Student: The site in question holds a lone phenylalanine among aliphatic side chains and many acidic ones. It belongs to a polymerase beta nucleotidyltransferase domain-containing protein from the DPANN group.

Target: MDNLLKLVWVLGKNIKTSLPIRQLARDAEVPYATAYRTIEKNKNVFKIIKKGNIKLCSLNLEDSITKNYLILAERQQSDFFLEKNPQLNILKKELPKEDYACVLFGSRAEEEQRKKSDIDLCIINRNGAKNVKFSKYELLFKVDINPIYLAKKEFKIMLKEKEQNLAKEIIKKHIILYGEEYFWNIIFKNGI

Starting minibinder: QKKSSKKSKKNSKLKKIAYFLIRFYLRQLVKAKENGASSEKVKKAKKMLRLAQRLWKYIEKKQ

Predicted starting complex, target first:
Amino acid sequence: MDNLLKLVWVLGKNIKTSLPIRQLARDAEVPYATAYRTIEKNKNVFKIIKKGNIKLCSLNLEDSITKNYLILAERQQSDFFLEKNPQLNILKKELPKEDYACVLFGSRAEEEQRKKSDIDLCIINRNGAKNVKFSKYELLFKVDINPIYLAKKEFKIMLKEKEQNLAKEIIKKHIILYGEEYFWNIIFKNGI
Amino acid sequence: QKKSSKKSKKNSKLKKIAYFLIRFYLRQLVKAKENGASSEKVKKAKKMLRLAQRLWKYIEKKQ
């Protein structure tokens, strides 16, 4: 996996916060010296802020290119995850090519070692319609699939709340099956 | 084993209910805000949405 995208992925879990560079490097599983050089070479994507003797790194939210890197980081993580999850890869390939996001969350997105747990999906589209149905895959894979369909506006409202909620849990731990750009267009404009 | 399978199916049904309630009260909250409803109606929708999300989190904990 690309080291720049690993760093972006970690910061993408909460795009408004900053991390000490050593912590960012550890969380991304990138050697500190490599992380530091990568950040220094890509100031269009990263910002460094000094607080005393500690250097903090955050995403440069003022540059629109940062959104593109978030989308690429999402794709890299999804591809890596789906190599280990062939049933979900089959499901991903059959998703219709429309304007929406299909986001895996819950236990399947959190732990690779869990067998036969439910598949929890958040579908985000313009009006919250049930534009994709999963009963076929429940029968084929002999697993429960629990979709929740949300309008873009509804997801945005949950992101703006101060209290912890479903949307914020999804942001923290998820795999995008479809619509990485649709997803990050929502999140990048509205921040967390 | 068999006990685990029954618990898994019950949790799946409860999770589907939680997602229905989250969607239902979230839509009520959105409508209330758009229609300029009273702060009491908005607060009630927020409370019900919060309870539905707590149910979901409880189920996730239990598996």

How does the binder sit there?

Tutor: It lays two helices against the site, near that phenylalanine, Phe105. Every structure and outcome here is a computed prediction, with no assay behind it. Residues numbered up to 63 are the binder's, and those above 100 are the target's.

Student: The first round is Lys16→Glu/Val30→Thr. Lys16 forms a salt bridge with Glu138 and a hydrogen bond with Asn146, while Val30 rests against Lys153, Glu154 and Ile157.

Tutor: The pair is predicted to be damaging. Glu16 only brushes Asn146, and Thr30 loses Glu154. Reversing a paired charge plausibly hurts, though either mutation could contribute.

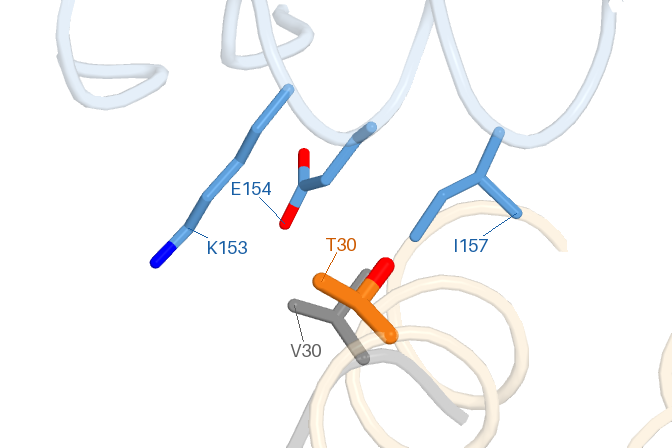
Val30→Thr beside Lys153, Glu154 and Ile157, with the old side chain gray, the new one orange and target residues blue. These views use one predicted model apiece and draw its polar contacts as dashes; the text counts only contacts that most of the models share.

Student: What about Arg27→Lys/Lys57→Asn? Arg27 grazes Glu154, and Lys57 pairs with Glu169.

Tutor: Severe damage is predicted. Lys27 still grazes Glu154, but neutral Asn57 cannot keep the salt bridge. The Lys16 bridge and Tyr19's contact with Phe105 also go, so the cost may be spread across the interface.

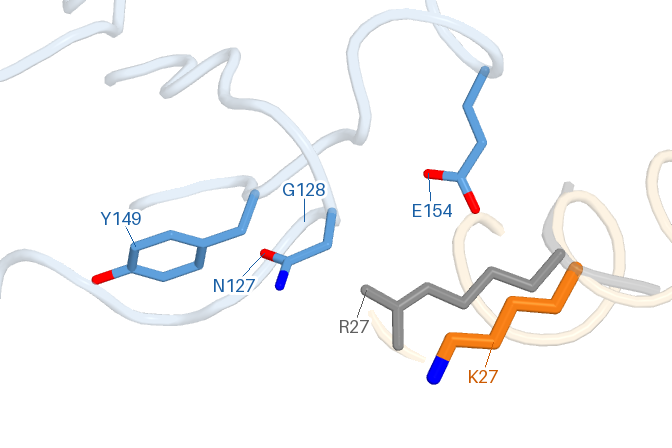
Arg27→Lys with the target's Asn127, Gly128, Tyr149 and Glu154.

Student: Leu26 lies against Glu154 and Met158, and Leu29 just reaches Ile157. How does Leu26→Met/Leu29→Ile fare?

Tutor: It is predicted to be very damaging. Met26 adds Ile157 to its neighbours, while Ile29 has no lasting target contact. The longer methionine may crowd this spot, but the contacts alone don't explain so large a drop.

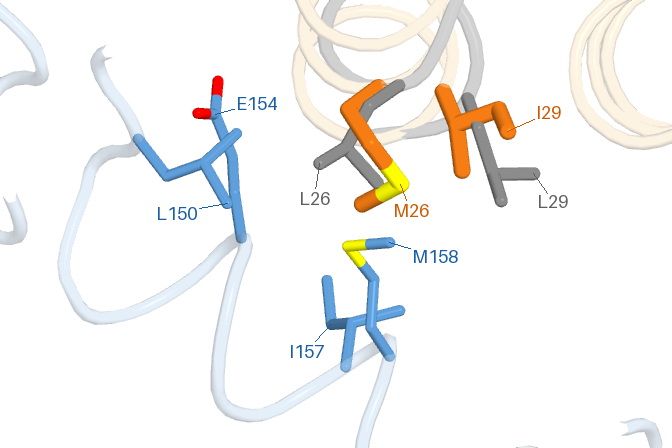
Leu26→Met/Leu29→Ile near Leu150, Glu154, Ile157 and Met158.

Student: Next is Tyr19→Leu/Arg23→Ala. Tyr19 sits against Phe105, Asn146 and Ile148 and hydrogen-bonds to Asp120. Arg23 hydrogen-bonds to the backbone of Gly128 and Tyr149.

Tutor: This is predicted to be highly damaging, and the binder can no longer be placed reliably. Neither new side chain can make those hydrogen bonds, which probably help fix the first helix in position.

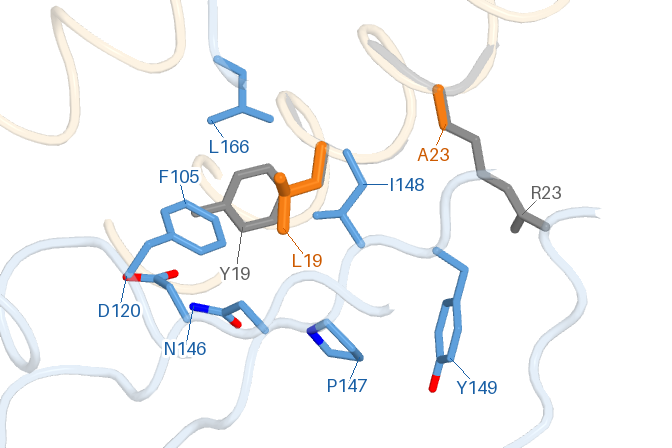
Tyr19→Leu/Arg23→Ala laid onto the earlier pose, near Phe105, Asp120, Ile148 and Tyr149.

Student: And Ile22→Val/Leu29→Ile? Ile22 touches Ile148 and Leu166, and Leu29 skims Ile157.

Tutor: These are predicted to be tolerated, with no real change, so the start remains the running best. Val22 keeps Ile148 but loses Leu166, and Ile29 still skims Ile157. Both stay hydrophobic, which may suffice. This also makes Met26 the likelier culprit earlier.

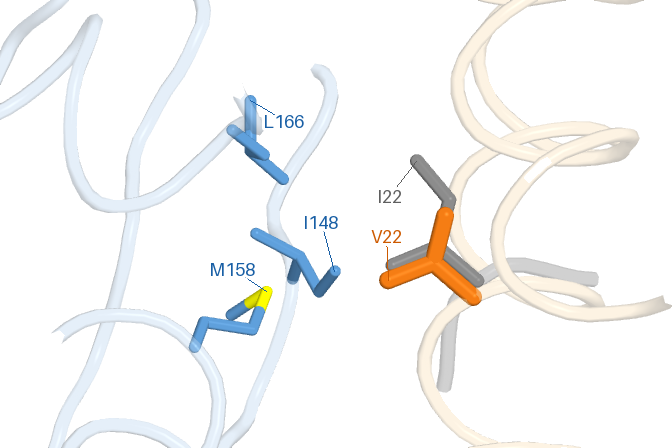
Ile22→Val with Ile148, Met158 and Leu166.

Student: Lys15 bridges to Asp118 and Asp120, and Trp56 lies against Phe105, Leu166 and Glu169. What comes of Lys15→Arg/Trp56→Phe?

Tutor: They are predicted to be strongly damaging. Arg15 preserves the salt bridges, whereas Phe56 retains only Leu166. The smaller ring may underfill this patch, although it isn't tested alone.

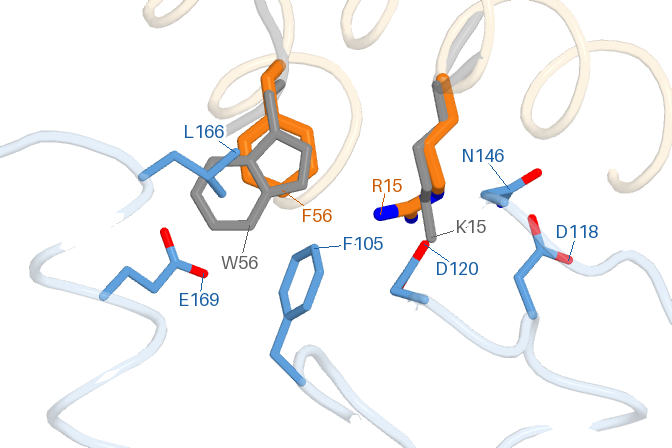
Lys15→Arg/Trp56→Phe among Phe105, Asp118, Asp120, Leu166 and Glu169.

Student: Now Val30→Lys/Gln53→Ile. Val30 meets Lys153, Glu154 and Ile157, while Gln53 touches Asn165 and hydrogen-bonds to the Leu166 backbone.

Tutor: The prediction is severely damaging, with no dependable placement of the binder. Lysine would bring positive charge near Lys153, and isoleucine has no polar group to offer that backbone. Either could be responsible.

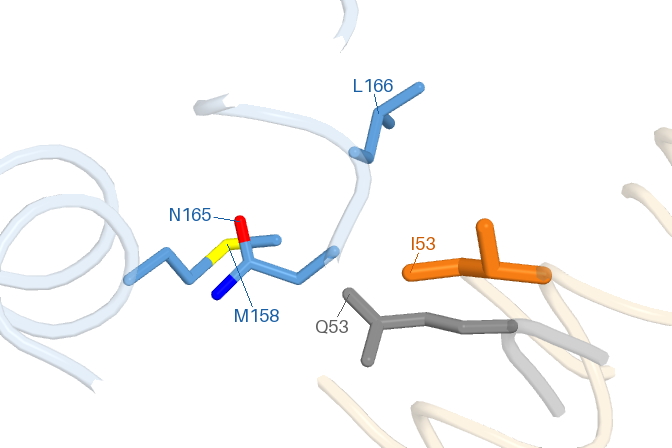
Gln53→Ile beside Met158, Asn165 and Leu166.

Student: Ser12 hydrogen-bonds to Asp144, and Tyr19 spans Phe105, Asp120, Asn146 and Ile148. What does Ser12→Pro/Tyr19→Val do?

Tutor: It is predicted to be damaging. Pro12 hardly reaches Asp144, Val19 keeps only Ile148, and Ile22 slips off Ile148 and Leu166. Valine is probably too short to replace tyrosine, and proline may also disturb the helix.

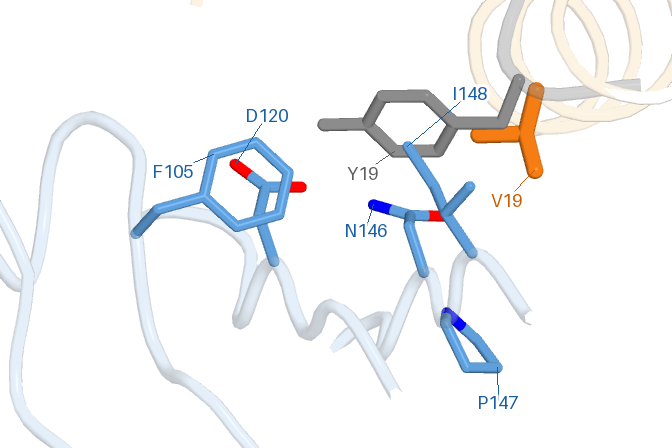
Tyr19→Val with Phe105, Asp120, Asn146 and Ile148.

Student: In Lys46→Tyr/Gln63→Ser, the old residues make only glancing contact, Lys46 with Glu161 and Gln63 with Ser107 and Ser117.

Tutor: That combination is predicted to be very damaging. Tyr46 gains a hydrogen bond to Glu161, and Ser63 drifts from the target. Losing positive charge near an acid might matter, but the contacts offer no clear explanation.

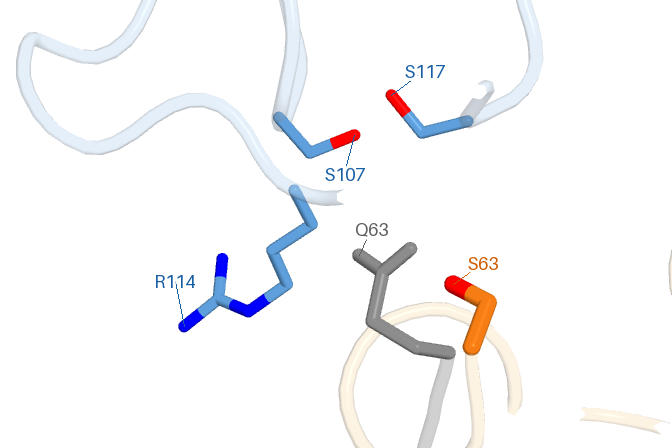
Gln63→Ser near Ser107, Arg114 and Ser117.

Student: How about Leu26→Asp/Lys57→Phe, replacing the leucine on Glu154 and Met158 and the lysine paired with Glu169?

Tutor: Heavy damage is predicted, and the binder's position becomes uncertain. Aspartate would put a negative charge beside Glu154 and the nonpolar Met158, a likely mismatch. This round cannot separate out the effect of Phe57.

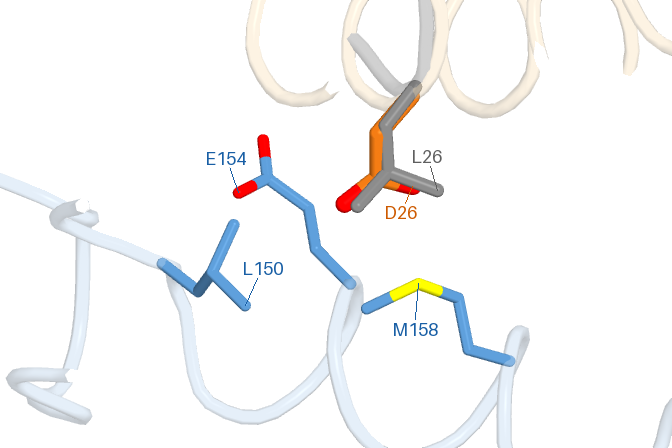
Leu26→Asp laid onto the earlier pose, with Leu150, Glu154 and Met158.

Student: Then comes Arg27→Ser/Gln53→Glu. Arg27 brushes Glu154, and Gln53 contacts Asn165 and the Leu166 backbone.

Tutor: This one is predicted to be damaging. Ser27 still brushes Glu154. Glu53 stays against Asn165 but loses the backbone hydrogen bond, and the Lys57 bridge to Glu169 breaks. Both mutations make the binder more negative, which probably suits this acidic surface poorly.

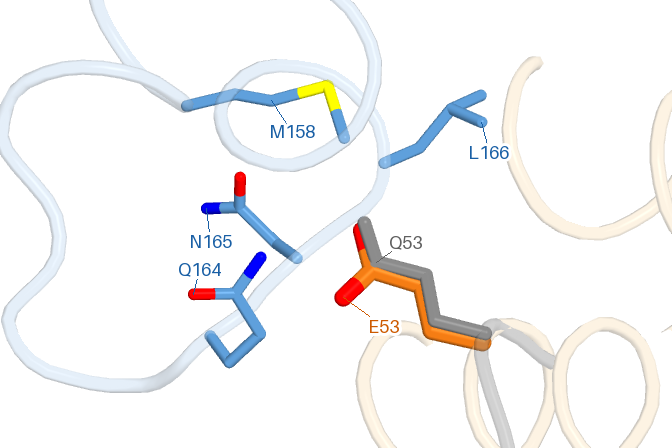
Gln53→Glu with Met158, Gln164, Asn165 and Leu166.

Student: What of Ile22→Val/Lys46→Met? Ile22 meets Ile148 and Leu166, and Lys46 lies at the edge of Glu161.

Tutor: The pair is predicted to be severely damaging. Val22 again loses Leu166, and Met46 settles against Glu161. Since Val22 is tolerated alongside Ile29, suspicion falls on Met46. Like tyrosine, it adds contact but removes the positive charge.

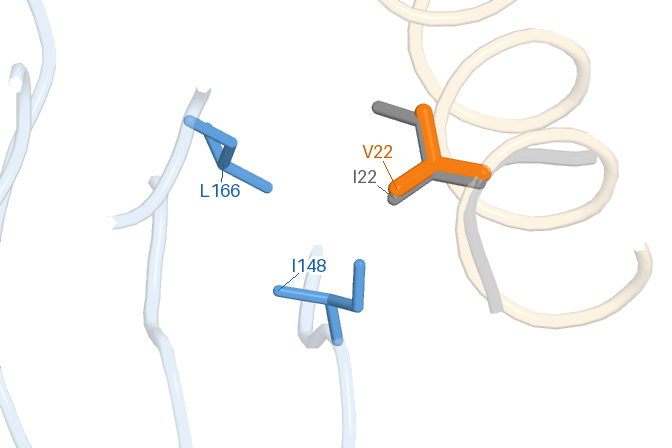
Ile22→Val beside Ile148 and Leu166.

Student: Tyr19→Glu/Gln53→Asn changes the ring that lies on Phe105 and bonds to Asp120, and the amide that bonds to the Leu166 backbone.

Tutor: It is predicted to be highly damaging. Asn53 preserves the glutamine's contacts, but Glu19 holds only Ile148, and Lys16 loses Glu138. Replacing an aromatic ring with an acid near Asp120 seems the likelier cause.

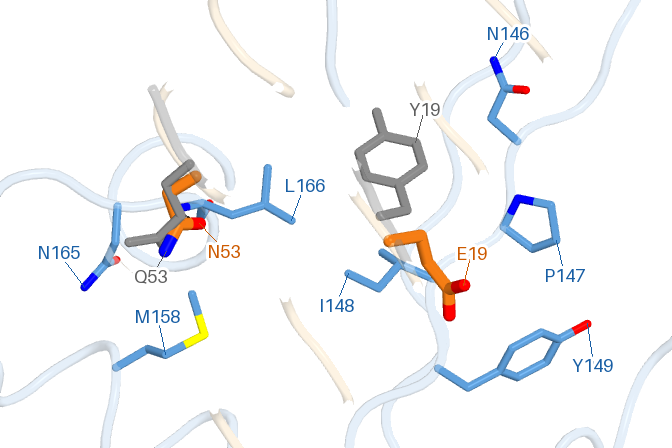
Tyr19→Glu/Gln53→Asn with Asn146, Ile148, Asn165 and Leu166.

Student: Lys33 pairs with Glu161, and Lys57 with Glu169. What happens with Lys33→His/Lys57→His?

Tutor: They are predicted to be damaging. His33 just grazes Ile157, and His57 touches Glu169 without a salt bridge. Histidine is mostly neutral, and its new contacts apparently don't make up for the lost charge pairs.

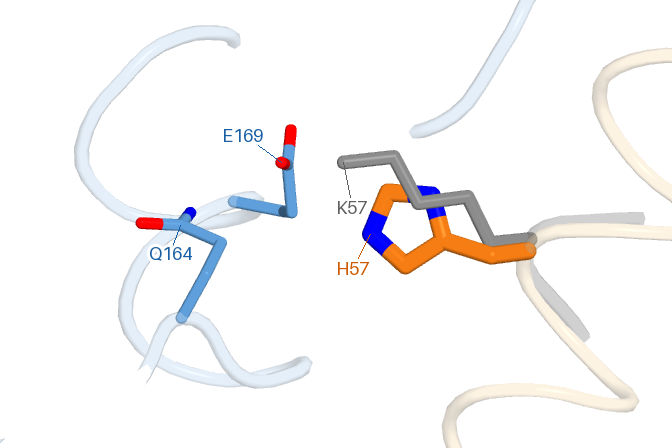
Lys57→His next to Gln164 and Glu169.

Student: Next, Leu26→Ala/Glu60→Arg. Leu26 rests on Glu154 and Met158, and Glu60 sits close to Asp120.

Tutor: This is predicted to be advantageous and becomes the running best, carrying both mutations forward. Arg60 trades a like-charge encounter for salt bridges with Glu110 and Glu169. Ala26 keeps Glu154, while Ile22 gains Met158, and Leu29 and Lys33 gain Ile157. Trp56 loses Phe105, and Lys57 loses its bridge. Alanine may let the helix settle closer while arginine matches the local charge, but their shares are unknown.

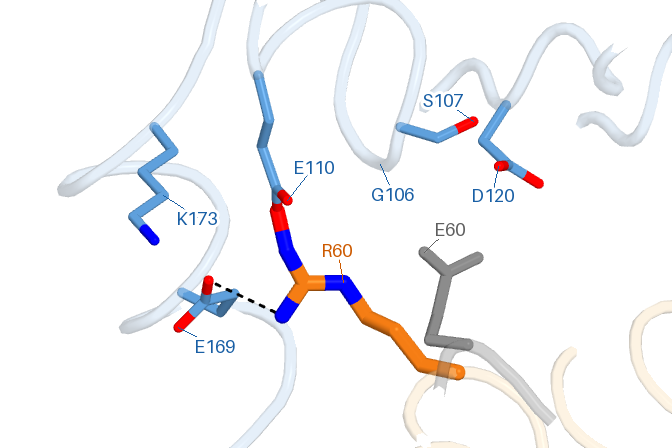
Glu60→Arg with Ser107, Glu110, Asp120 and Glu169.

Student: On that design, how does Lys15→Pro/Tyr19→Lys fare? Lys15 bridges to Asp118 and Asp120, and Tyr19 now touches Leu166 besides its earlier partners.

Tutor: It is predicted to be very damaging, leaving no trustworthy arrangement of the complex. Proline removes the charge and probably distorts the helix, while lysine lacks tyrosine's flat ring. The running best stands.

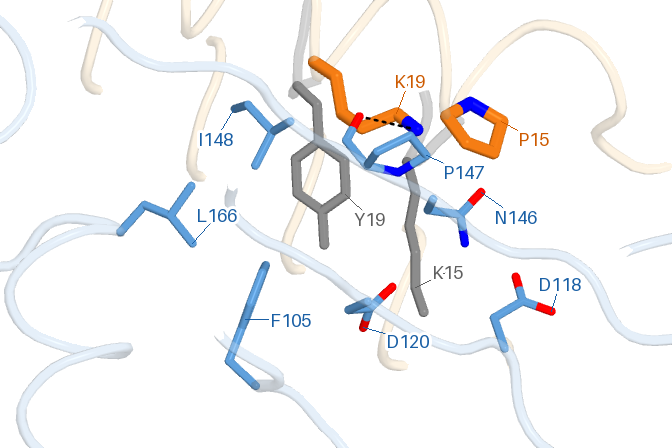
Lys15→Pro/Tyr19→Lys near Phe105, Asp118, Asp120, Ile148 and Leu166.

Student: And Gln53→Ser/Lys57→Phe? Gln53 still contacts Asn165 and the Leu166 backbone, while Lys57 now leans on Gln164.

Tutor: The pair is predicted to be advantageous, and both join the running best. Ser53 keeps the backbone hydrogen bond, and Phe57 spreads over Gln164, Asn165 and Glu169. Trp56 regains Phe105, although Arg50 loses its bridge to Glu163 and Arg60 its bridge to Glu169. The small serine may make room for the ring, and Lys57 no longer has a bridge to give up. In hindsight, Asp26 looks the likelier problem in the earlier Phe57 round.

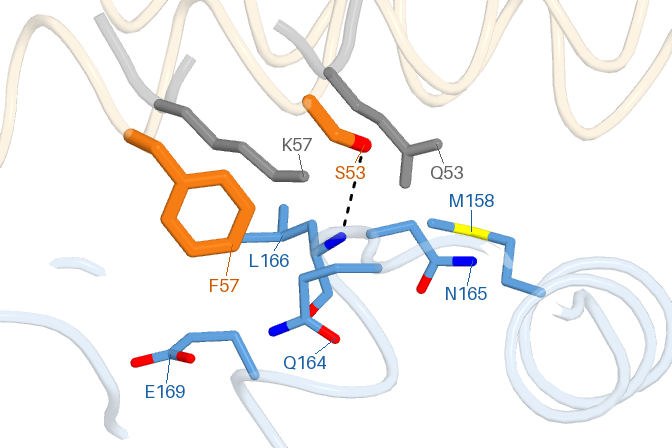
Gln53→Ser/Lys57→Phe with Met158, Gln164, Asn165, Leu166 and Glu169.

Student: Which design is best overall?

Tutor: That last one, with Leu26→Ala/Gln53→Ser/Lys57→Phe/Glu60→Arg. It is predicted to improve on the start, and its interface is modelled with confidence.

Final design: QKKSSKKSKKNSKLKKIAYFLIRFYARQLVKAKENGASSEKVKKAKKMLRLASRLWFYIRKKQ

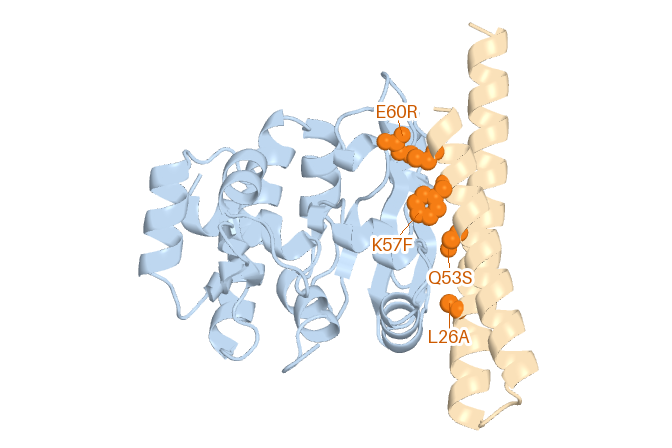
The final complex, with the target pale blue, the binder pale orange and side chains that differ from the start as orange spheres.

Student: So what does this target want from a binder?

Tutor: Since the mutations come in pairs, single-position preferences are inferences. The predictions favor large aromatics around the target's Phe105 and Leu166: Trp56, and Tyr19 with its hydrogen bond to Asp120. Beside them, position 22 suits a branched hydrophobic residue against Ile148, and Arg23 holds the backbone of Gly128 and Tyr149. Further along, they favor small Ala26 against Glu154 and Met158, and nonpolar Val30 against Ile157. On the second helix, small, polar Ser53 bonds to the Leu166 backbone, working in combination with aromatic Phe57.

Around this core, they favor positive charge facing the target's acids: Lys15 at Asp118 and Asp120, Lys46 at Glu161, and Arg60 at Glu110 and Glu112. They weigh against acids at 16, 19, 26, 53 and 60, prolines in the first helix, a long side chain at 26, and shrinking the rings at 19 or 56. Nor do they favor trading away the charge at 46 merely for extra contact.